The target is a bacterial phasin family protein.

Target sequence: MVKFDEFFKELGKELVEFAEYSWRKYRDAAIKDGKVFLEKNKADLERWIKLLASGALTQDDFEWLIAGKKDLAEMYALKQAGLTKVALDRFINGLIDTIVATAFKSLKI

Starting minibinder sequence: MSEEEEKLLKEGLELIVKALEKAGVKDLEIEPIEKNGNIRIRITGKYKGKKVVLEAPIEIAIEIAKMRSDEEDRITEETLIKFAMNRLKVIN

Backbone model:
Amino acid sequence: MVKFDEFFKELGKELVEFAEYSWRKYRDAAIKDGKVFLEKNKADLERWIKLLASGALTQDDFEWLIAGKKDLAEMYALKQAGLTKVALDRFINGLIDTIVATAFKSLKI
Amino acid sequence: MSEEEEKLLKEGLELIVKALEKAGVKDLEIEPIEKNGNIRIRITGKYKGKKVVLEAPIEIAIEIAKMRSDEEDRITEETLIKFAMNRLKVIN
Repeated sequence: MVKFDEFFKELGKELVEFAEYSWRKYRDAAIKDGKVFLEKNKADLERWIKLLASGALTQDDFEWLIAGKKDLAEMYALKQAGLTKVALDRFINGLIDTIVATAFKSLKI
Repeated sequence: MSEEEEKLLKEGLELIVKALEKAGVKDLEIEPIEKNGNIRIRITGKYKGKKVVLEAPIEIAIEIAKMRSDEEDRITEETLIKFAMNRLKVIN
């Protein structure tokens, strides 16, 4: 069973690790923008992780709902740091992958 | 299912159908199906002369309605079209 508060804390740790490992040059901006994205979508994440855990959503269904948030992502600190559109797209895809991987790991699936 | 969830389901289905129509899918028909104890929606139609199908759990339609009915619109129409078209499959 997934307790969302514990999941969300773990997701925050995974974001920091993702930023440090894959985006070191932009670490502080990546963490700031990543945290904003997570907090903006927190209510949706809670609903969707619970639906995933119950079997109401498949893994593919969950990935598609999370990916739907990509077009609304606002990466102000990374844009200010000078990332190109291609680099921003890569960061957002990595953040989405991090969210999905953390969720699957928490549910042992 | 509550009256509110039933309303959201209808709204979400309408949003999905509208997205498919804007993308060029015609002759749309909707039916409920059961799979592994869950209710899913099956939408069939024609796209570029081919028979196509989209299947999704009713929960997806409900969540789409929630994201479009909020004051801030948490999913764009363009993203909904991409979502629907990427799940669309050709059938014989």

All structures and binding outcomes here are computed predictions, not measurements.

How would you classify N to R at position 38, in the binder's second strand: enhancing, neutral or detrimental to predicted affinity? Enhancing. The asparagine only grazes target G55, whereas arginine hydrogen-bonds to the backbone of target S54 and G55 and rests against G55 and A56. Its length probably brings hydrogen-bond donors within reach of backbone oxygens where a target helix gives way to a loop. This candidate becomes the parent sequence, on which further substitutions are made.

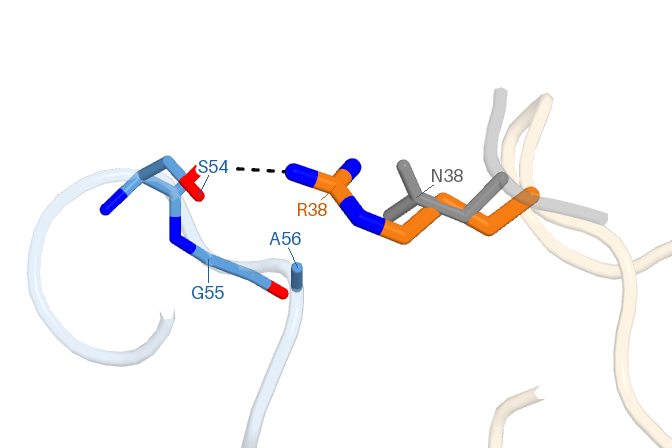
N to R at position 38, with the old side chain gray, the new one orange, and target S54, G55 and A56 blue. Here and below, any dashes link polar atoms that lie close in one sampled model; some don't hold up in repeat predictions, and the text doesn't count them.

How does R to D at position 38 look for binding? Poor; predicted binding deteriorates. Aspartate keeps none of arginine's hold on target S54, G55 and A56, plausibly because it is short and cannot donate hydrogen bonds. The parent sequence keeps R38.

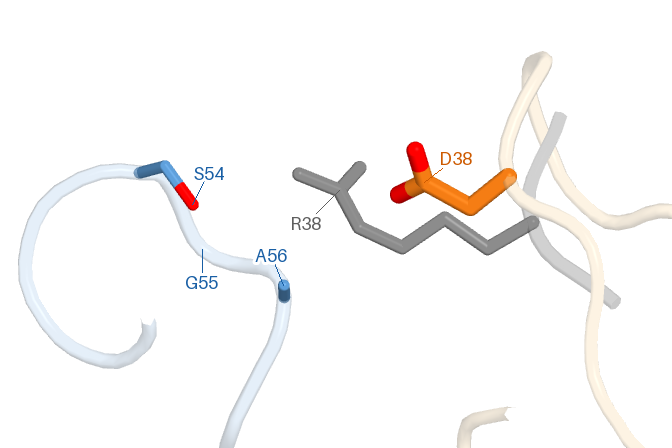
R to D at position 38, with target S54, G55 and A56.

With E to D at position 63, in its second helix, does the binder hold on as well as before? No, it is predicted to hold less well. Aspartate preserves the salt bridge to target R47 and the hydrogen bond to W48, but loses glutamate's packing against target W48, L51 and L65. The binder shifts, and its M67 also leaves target W48. Length appears to matter as well as charge, and E63 stays.

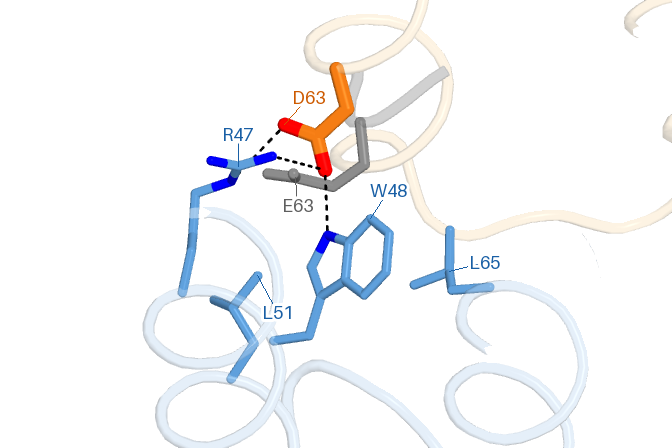
E to D at position 63, with target R47, W48, L51 and L65.

Is there any binding penalty from R to L at position 38? Yes, a predicted penalty, so arginine remains. This candidate cannot be placed reliably on the target, leaving its contacts unknown. Leucine's side chain could not replace the hydrogen bonds to target S54 and G55, which may explain the result.

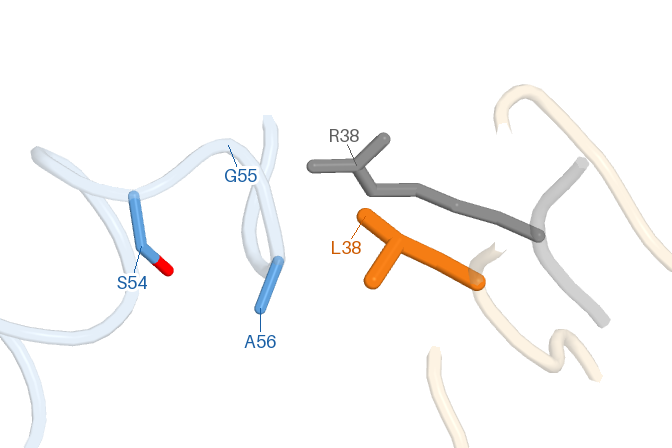
R to L at position 38, with target S54, G55 and A56.

Take R to H at position 40, in the second strand, with F to L at position 83, in the third helix: is the effect on affinity positive, negative or null? Strongly positive, as modelled. Neither residue at position 40 has a lasting target contact. Phenylalanine lies against target W64, L65 and G68, while leucine lies against W64 and A67 and adds a backbone hydrogen bond to W64. Binder T76 and T79 gain hydrogen bonds to target D71, although binder D73 and R74 lose theirs to target K70. The smaller leucine may let the helix settle better, but this pair alone cannot assign the credit. Both substitutions enter the parent sequence.

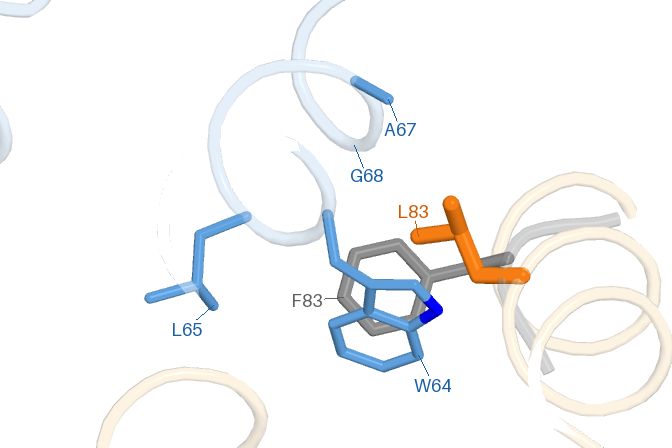
F to L at position 83, with target W64, L65, A67 and G68.

Does a candidate with E to K at position 63 and L to I at position 83 bind more tightly or more loosely than the parent sequence? Far more loosely, by prediction. No dependable bound arrangement emerges. Lysine would put a positive charge where glutamate pairs with target R47, a likely source of repulsion, though isoleucine may contribute too. Neither is kept.

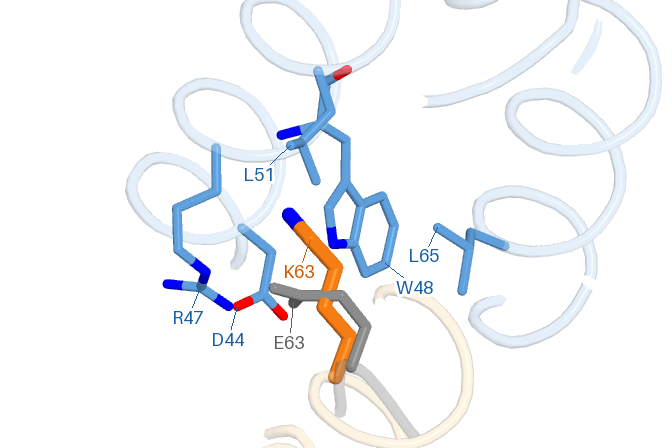
E to K at position 63, with the candidate laid onto the parent sequence's pose beside target D44, R47, W48, L51 and L65.

Is L to I at position 83 with R to Y at position 87, both in the third helix, enhancing, neutral or detrimental? Detrimental to computed affinity. Isoleucine still touches target W64 but lacks leucine's backbone hydrogen bond and its contact with target A67. Tyrosine also stays against W64, but replaces the salt bridge to target D61 with a hydrogen bond. Either loss could matter, and the pair is dropped.

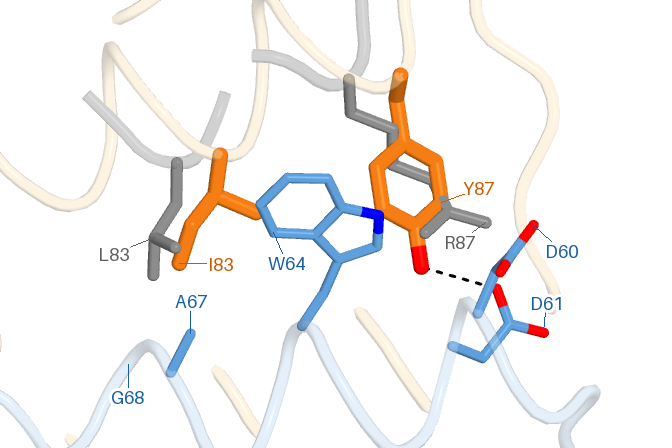
R to Y at position 87 and L to I at position 83, with target D61, W64 and A67.

How do T to R at position 79, also in the third helix, and L to F at position 83 look for binding? Poor; modelled binding declines. Threonine sits against target G68 and D71 and hydrogen-bonds to D71, whereas arginine instead contacts target W64 and bonds to its backbone. Phenylalanine touches W64 but gives up the backbone hydrogen bond and target A67. The helix may be less well anchored, and the parent sequence stands.

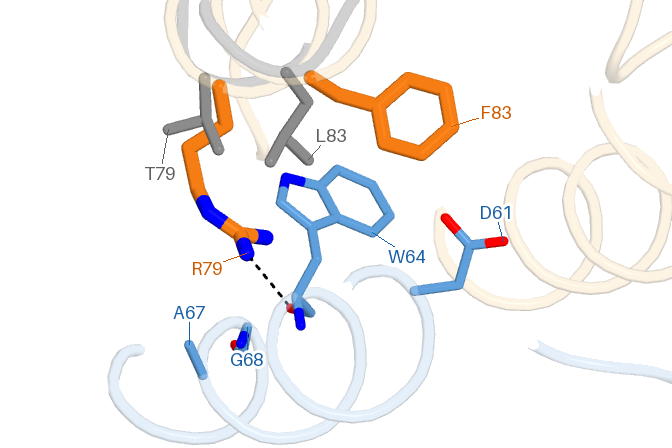
T to R at position 79 and L to F at position 83, with the old binder laid onto the new pose beside target D61, W64, A67 and G68.

After H to Y at position 40 and D to S at position 70, in a loop, does the binder still hold on as well? Yes, about as well, by prediction. Histidine has no settled target contact and tyrosine merely brushes target T58, while neither residue at position 70 engages the target consistently. There seems little to gain or lose, and neither substitution is adopted.

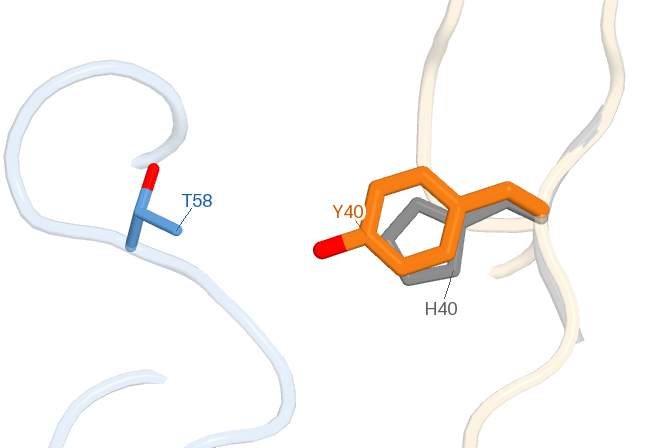
H to Y at position 40, with target T58.

Any binding penalty from T to Y at position 79? Yes, a penalty is predicted. Tyrosine still packs against target G68 and D71, and adds contact with A67 and a hydrogen bond to its backbone. However, threonine's hydrogen bond to D71 disappears. A small, well-placed hydroxyl seems to suit this spot better than extra bulk, so T79 stays.

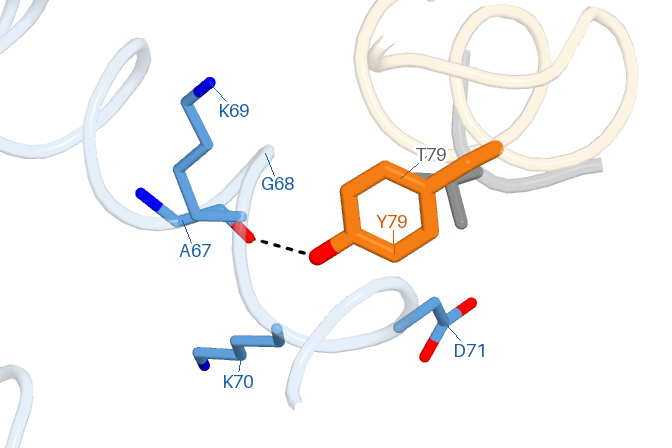
T to Y at position 79, with target A67, G68 and D71.

Is the effect of E to D at position 72 with R to P at position 74, both in the loop before the third helix, positive, negative or null? Positive for predicted affinity. The direct contacts do not explain it well: aspartate loses glutamate's salt bridge to target K40, and proline only skims target L72 where arginine had no stable partner. Elsewhere, binder E63 and K66 gain packing against target L51 and R47, respectively, while binder T76 loses its bond to target D71. Proline may stiffen the loop helpfully, but the two effects cannot be separated. Both substitutions join the parent sequence.

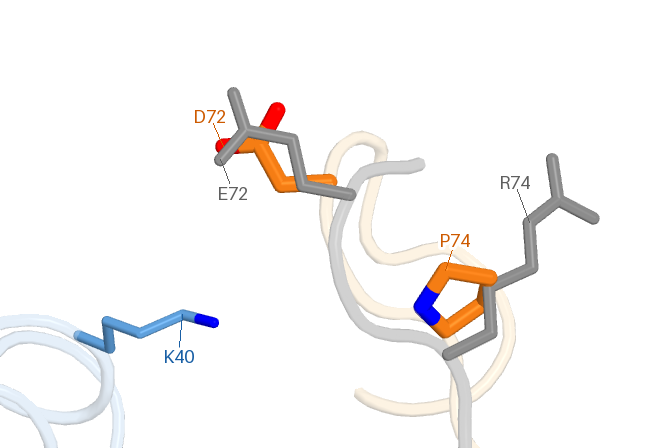
R to P at position 74 and E to D at position 72, with target K40.

Would you expect tighter or looser binding from E to M at position 63? Much looser, according to the prediction. The candidate has no trustworthy placement on the target. Methionine could in principle mimic glutamate's packing against target W48, L51 and L65, but it lacks the carboxylate that bonds to target R47 and W48. Those polar contacts therefore look important, and E63 is retained.

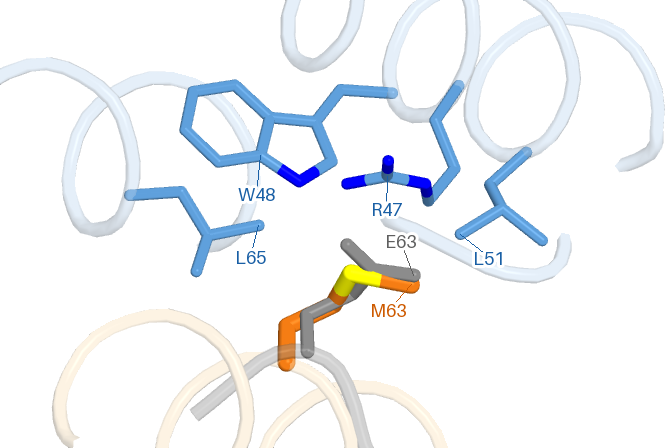
E to M at position 63, with target R47, W48, L51 and L65.

How would you classify E to I at position 63 with T to S at position 79: enhancing, neutral or detrimental? Detrimental to modelled affinity. Isoleucine nestles against target W48, L51, L57 and L65 but forfeits glutamate's salt bridge and hydrogen bond. Serine keeps the bond to target D71 and loses contact with target G68. The added hydrophobic contact apparently cannot cover these losses, and neither substitution is carried forward.

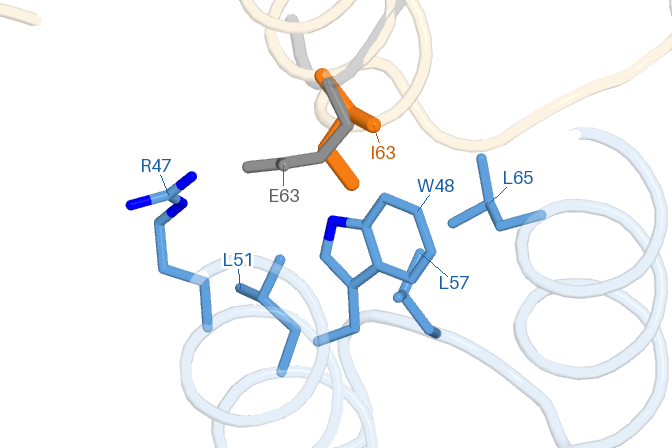
E to I at position 63, with target R47, W48, L51, L57 and L65.

How does binding look with R to N at position 38 and L to I at position 83? Poor; it is predicted to weaken. Here isoleucine reproduces leucine's contacts with target W64, A67 and G68, while asparagine loses the bonds to target S54 and G55. That points toward position 38, in line with the earlier comparison there, without clearing isoleucine. The parent sequence is unchanged.

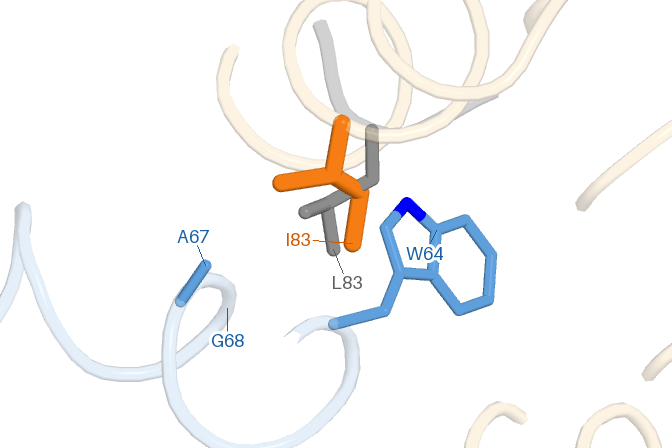
L to I at position 83, with target W64, A67 and G68.

Does a candidate with E to W at position 63 and D to Q at position 73, in the loop, hold on as well as before? No, its predicted hold is far weaker. Its position on the target is uncertain, but neither new residue has the charge for the former salt bridges, from binder E63 to target R47 and binder D73 to target K40. Tryptophan may also be too bulky beside target W48. Both are discarded.

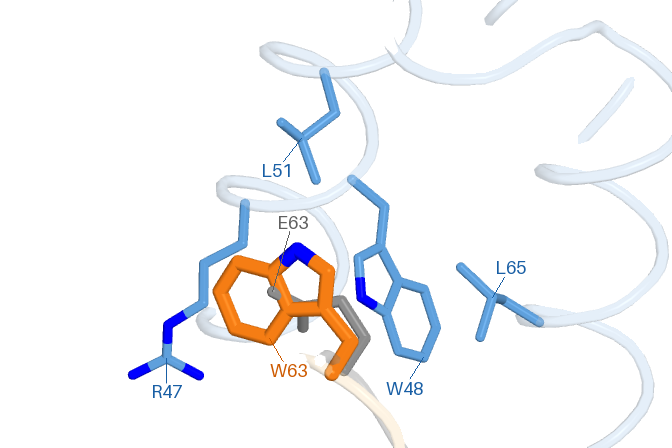
E to W at position 63, with target R47, W48, L51 and L65.

Any penalty from I to E at position 64, in the second helix, with A to Y at position 84, in the third? Yes, computed binding suffers. Isoleucine packs against target W64, which glutamate scarcely reaches. Tyrosine makes fuller contact with that ring than alanine does, but binder T79 loses target G68 and D71. A charge beside a hydrophobic surface, or added bulk in the third helix, could be responsible. The pair is set aside.

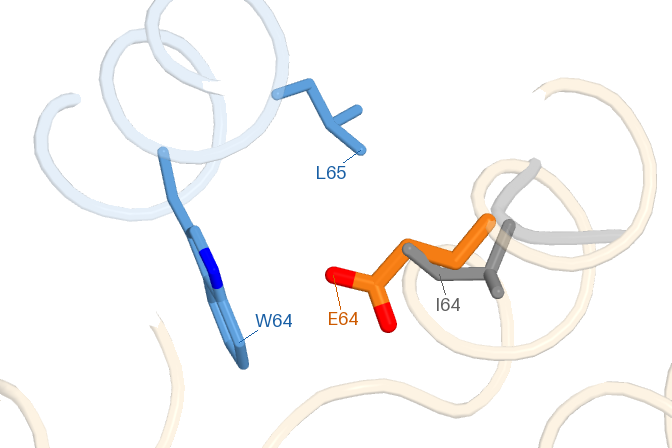
I to E at binder position 64, with target W64 and L65.

Is the effect of K to I at position 66, in the second helix, with I to E at position 75, in the loop, positive, negative or null? Strongly negative for predicted affinity. At position 66, isoleucine keeps the contact with target R47 and removes a nearby like charge, which seems harmless. Position 75 trades a faint touch on target G68 for one on K70. Binder D73 switches its salt bridge from target K40 to K70, and binder T79 loses its bond to target D71. The loop may rearrange, though these contacts hardly explain so large a drop. Neither substitution is kept.

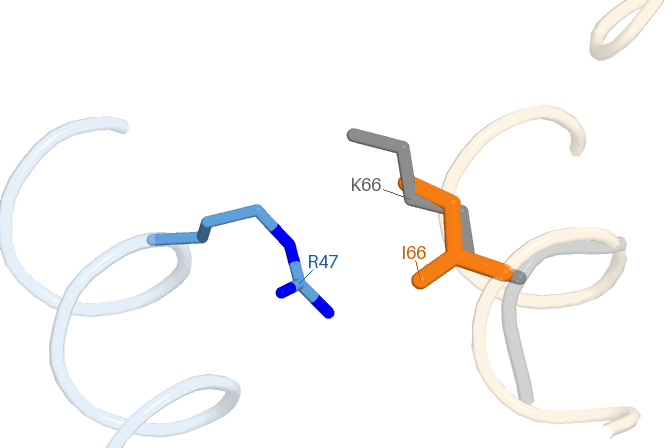
K to I at position 66, with target R47.

Does L to F at position 83, on its own, give tighter or looser binding? Looser, as modelled. Phenylalanine retains the packing and backbone hydrogen bond with target W64, but touches target L65 in place of A67 and G68, and binder I64 loses contact with W64. This single substitution supports leucine's share in the earlier paired gain, perhaps because it fits more snugly against the small alanine and glycine. L83 stays.

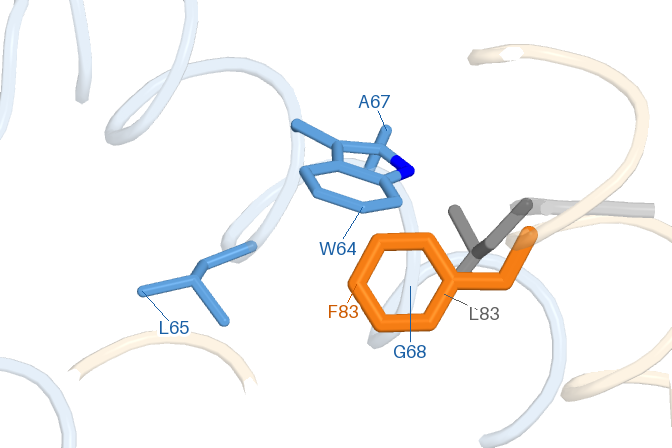
L to F at position 83, with target W64, L65, A67 and G68.

Is D to L at position 73 enhancing, neutral or detrimental? Neutral for predicted affinity. Aspartate's salt bridge with target K40 gives way to leucine packing against the same residue. Lysine has both a charged tip and a hydrocarbon stem, so one contact may offset the other. The parent sequence keeps D73.

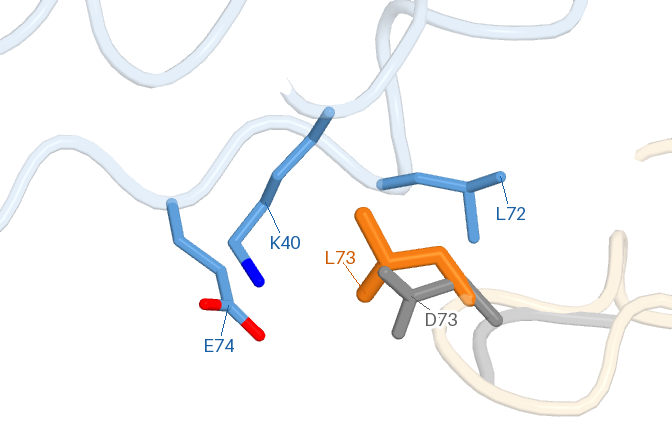
D to L at position 73, with target K40, L72 and E74.

The best candidate overall carries N to R at position 38, R to H at position 40, E to D at position 72, R to P at position 74 and F to L at position 83. It is predicted to bind far better than the starting sequence, with a confidently modelled interface.

Final sequence: MSEEEEKLLKEGLELIVKALEKAGVKDLEIEPIEKNGRIHIRITGKYKGKKVVLEAPIEIAIEIAKMRSDEDDPITEETLIKLAMNRLKVIN

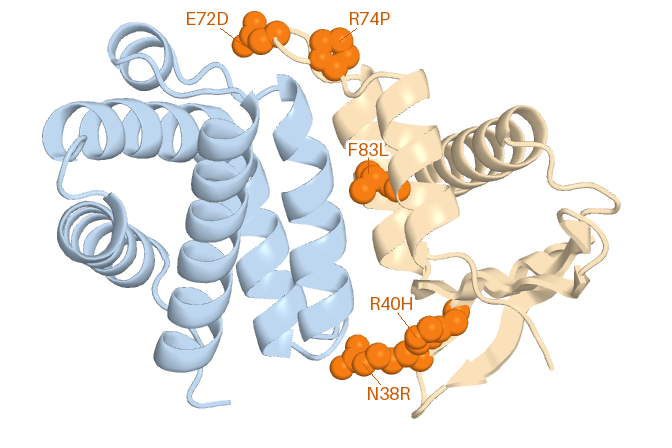
The whole final complex, with the target pale blue, the binder pale orange and side chains that differ from the start as orange spheres.

Against this target, the predictions favor compact hydrophobic packing bordered by well-placed polar contacts. They most clearly prefer glutamate at binder position 63, which pairs with target R47, hydrogen-bonds to W48 and reaches L51 and L65. They also favor arginine at 38 for the backbone of target S54 and G55, leucine at 83 for target W64, A67 and G68, and threonine at 79 for target D71. Support for binder I64 against target W64, binder R87 against target D61, and the binder's D72 and P74 comes only from paired substitutions. Binder positions 40, 70 and 73 appear more tolerant.

The predictions argue against shortening, neutralizing or reversing the acidic side chain at binder position 63, placing an acidic or hydrophobic residue at 38, and putting large side chains at 79 or an aromatic ring at 83.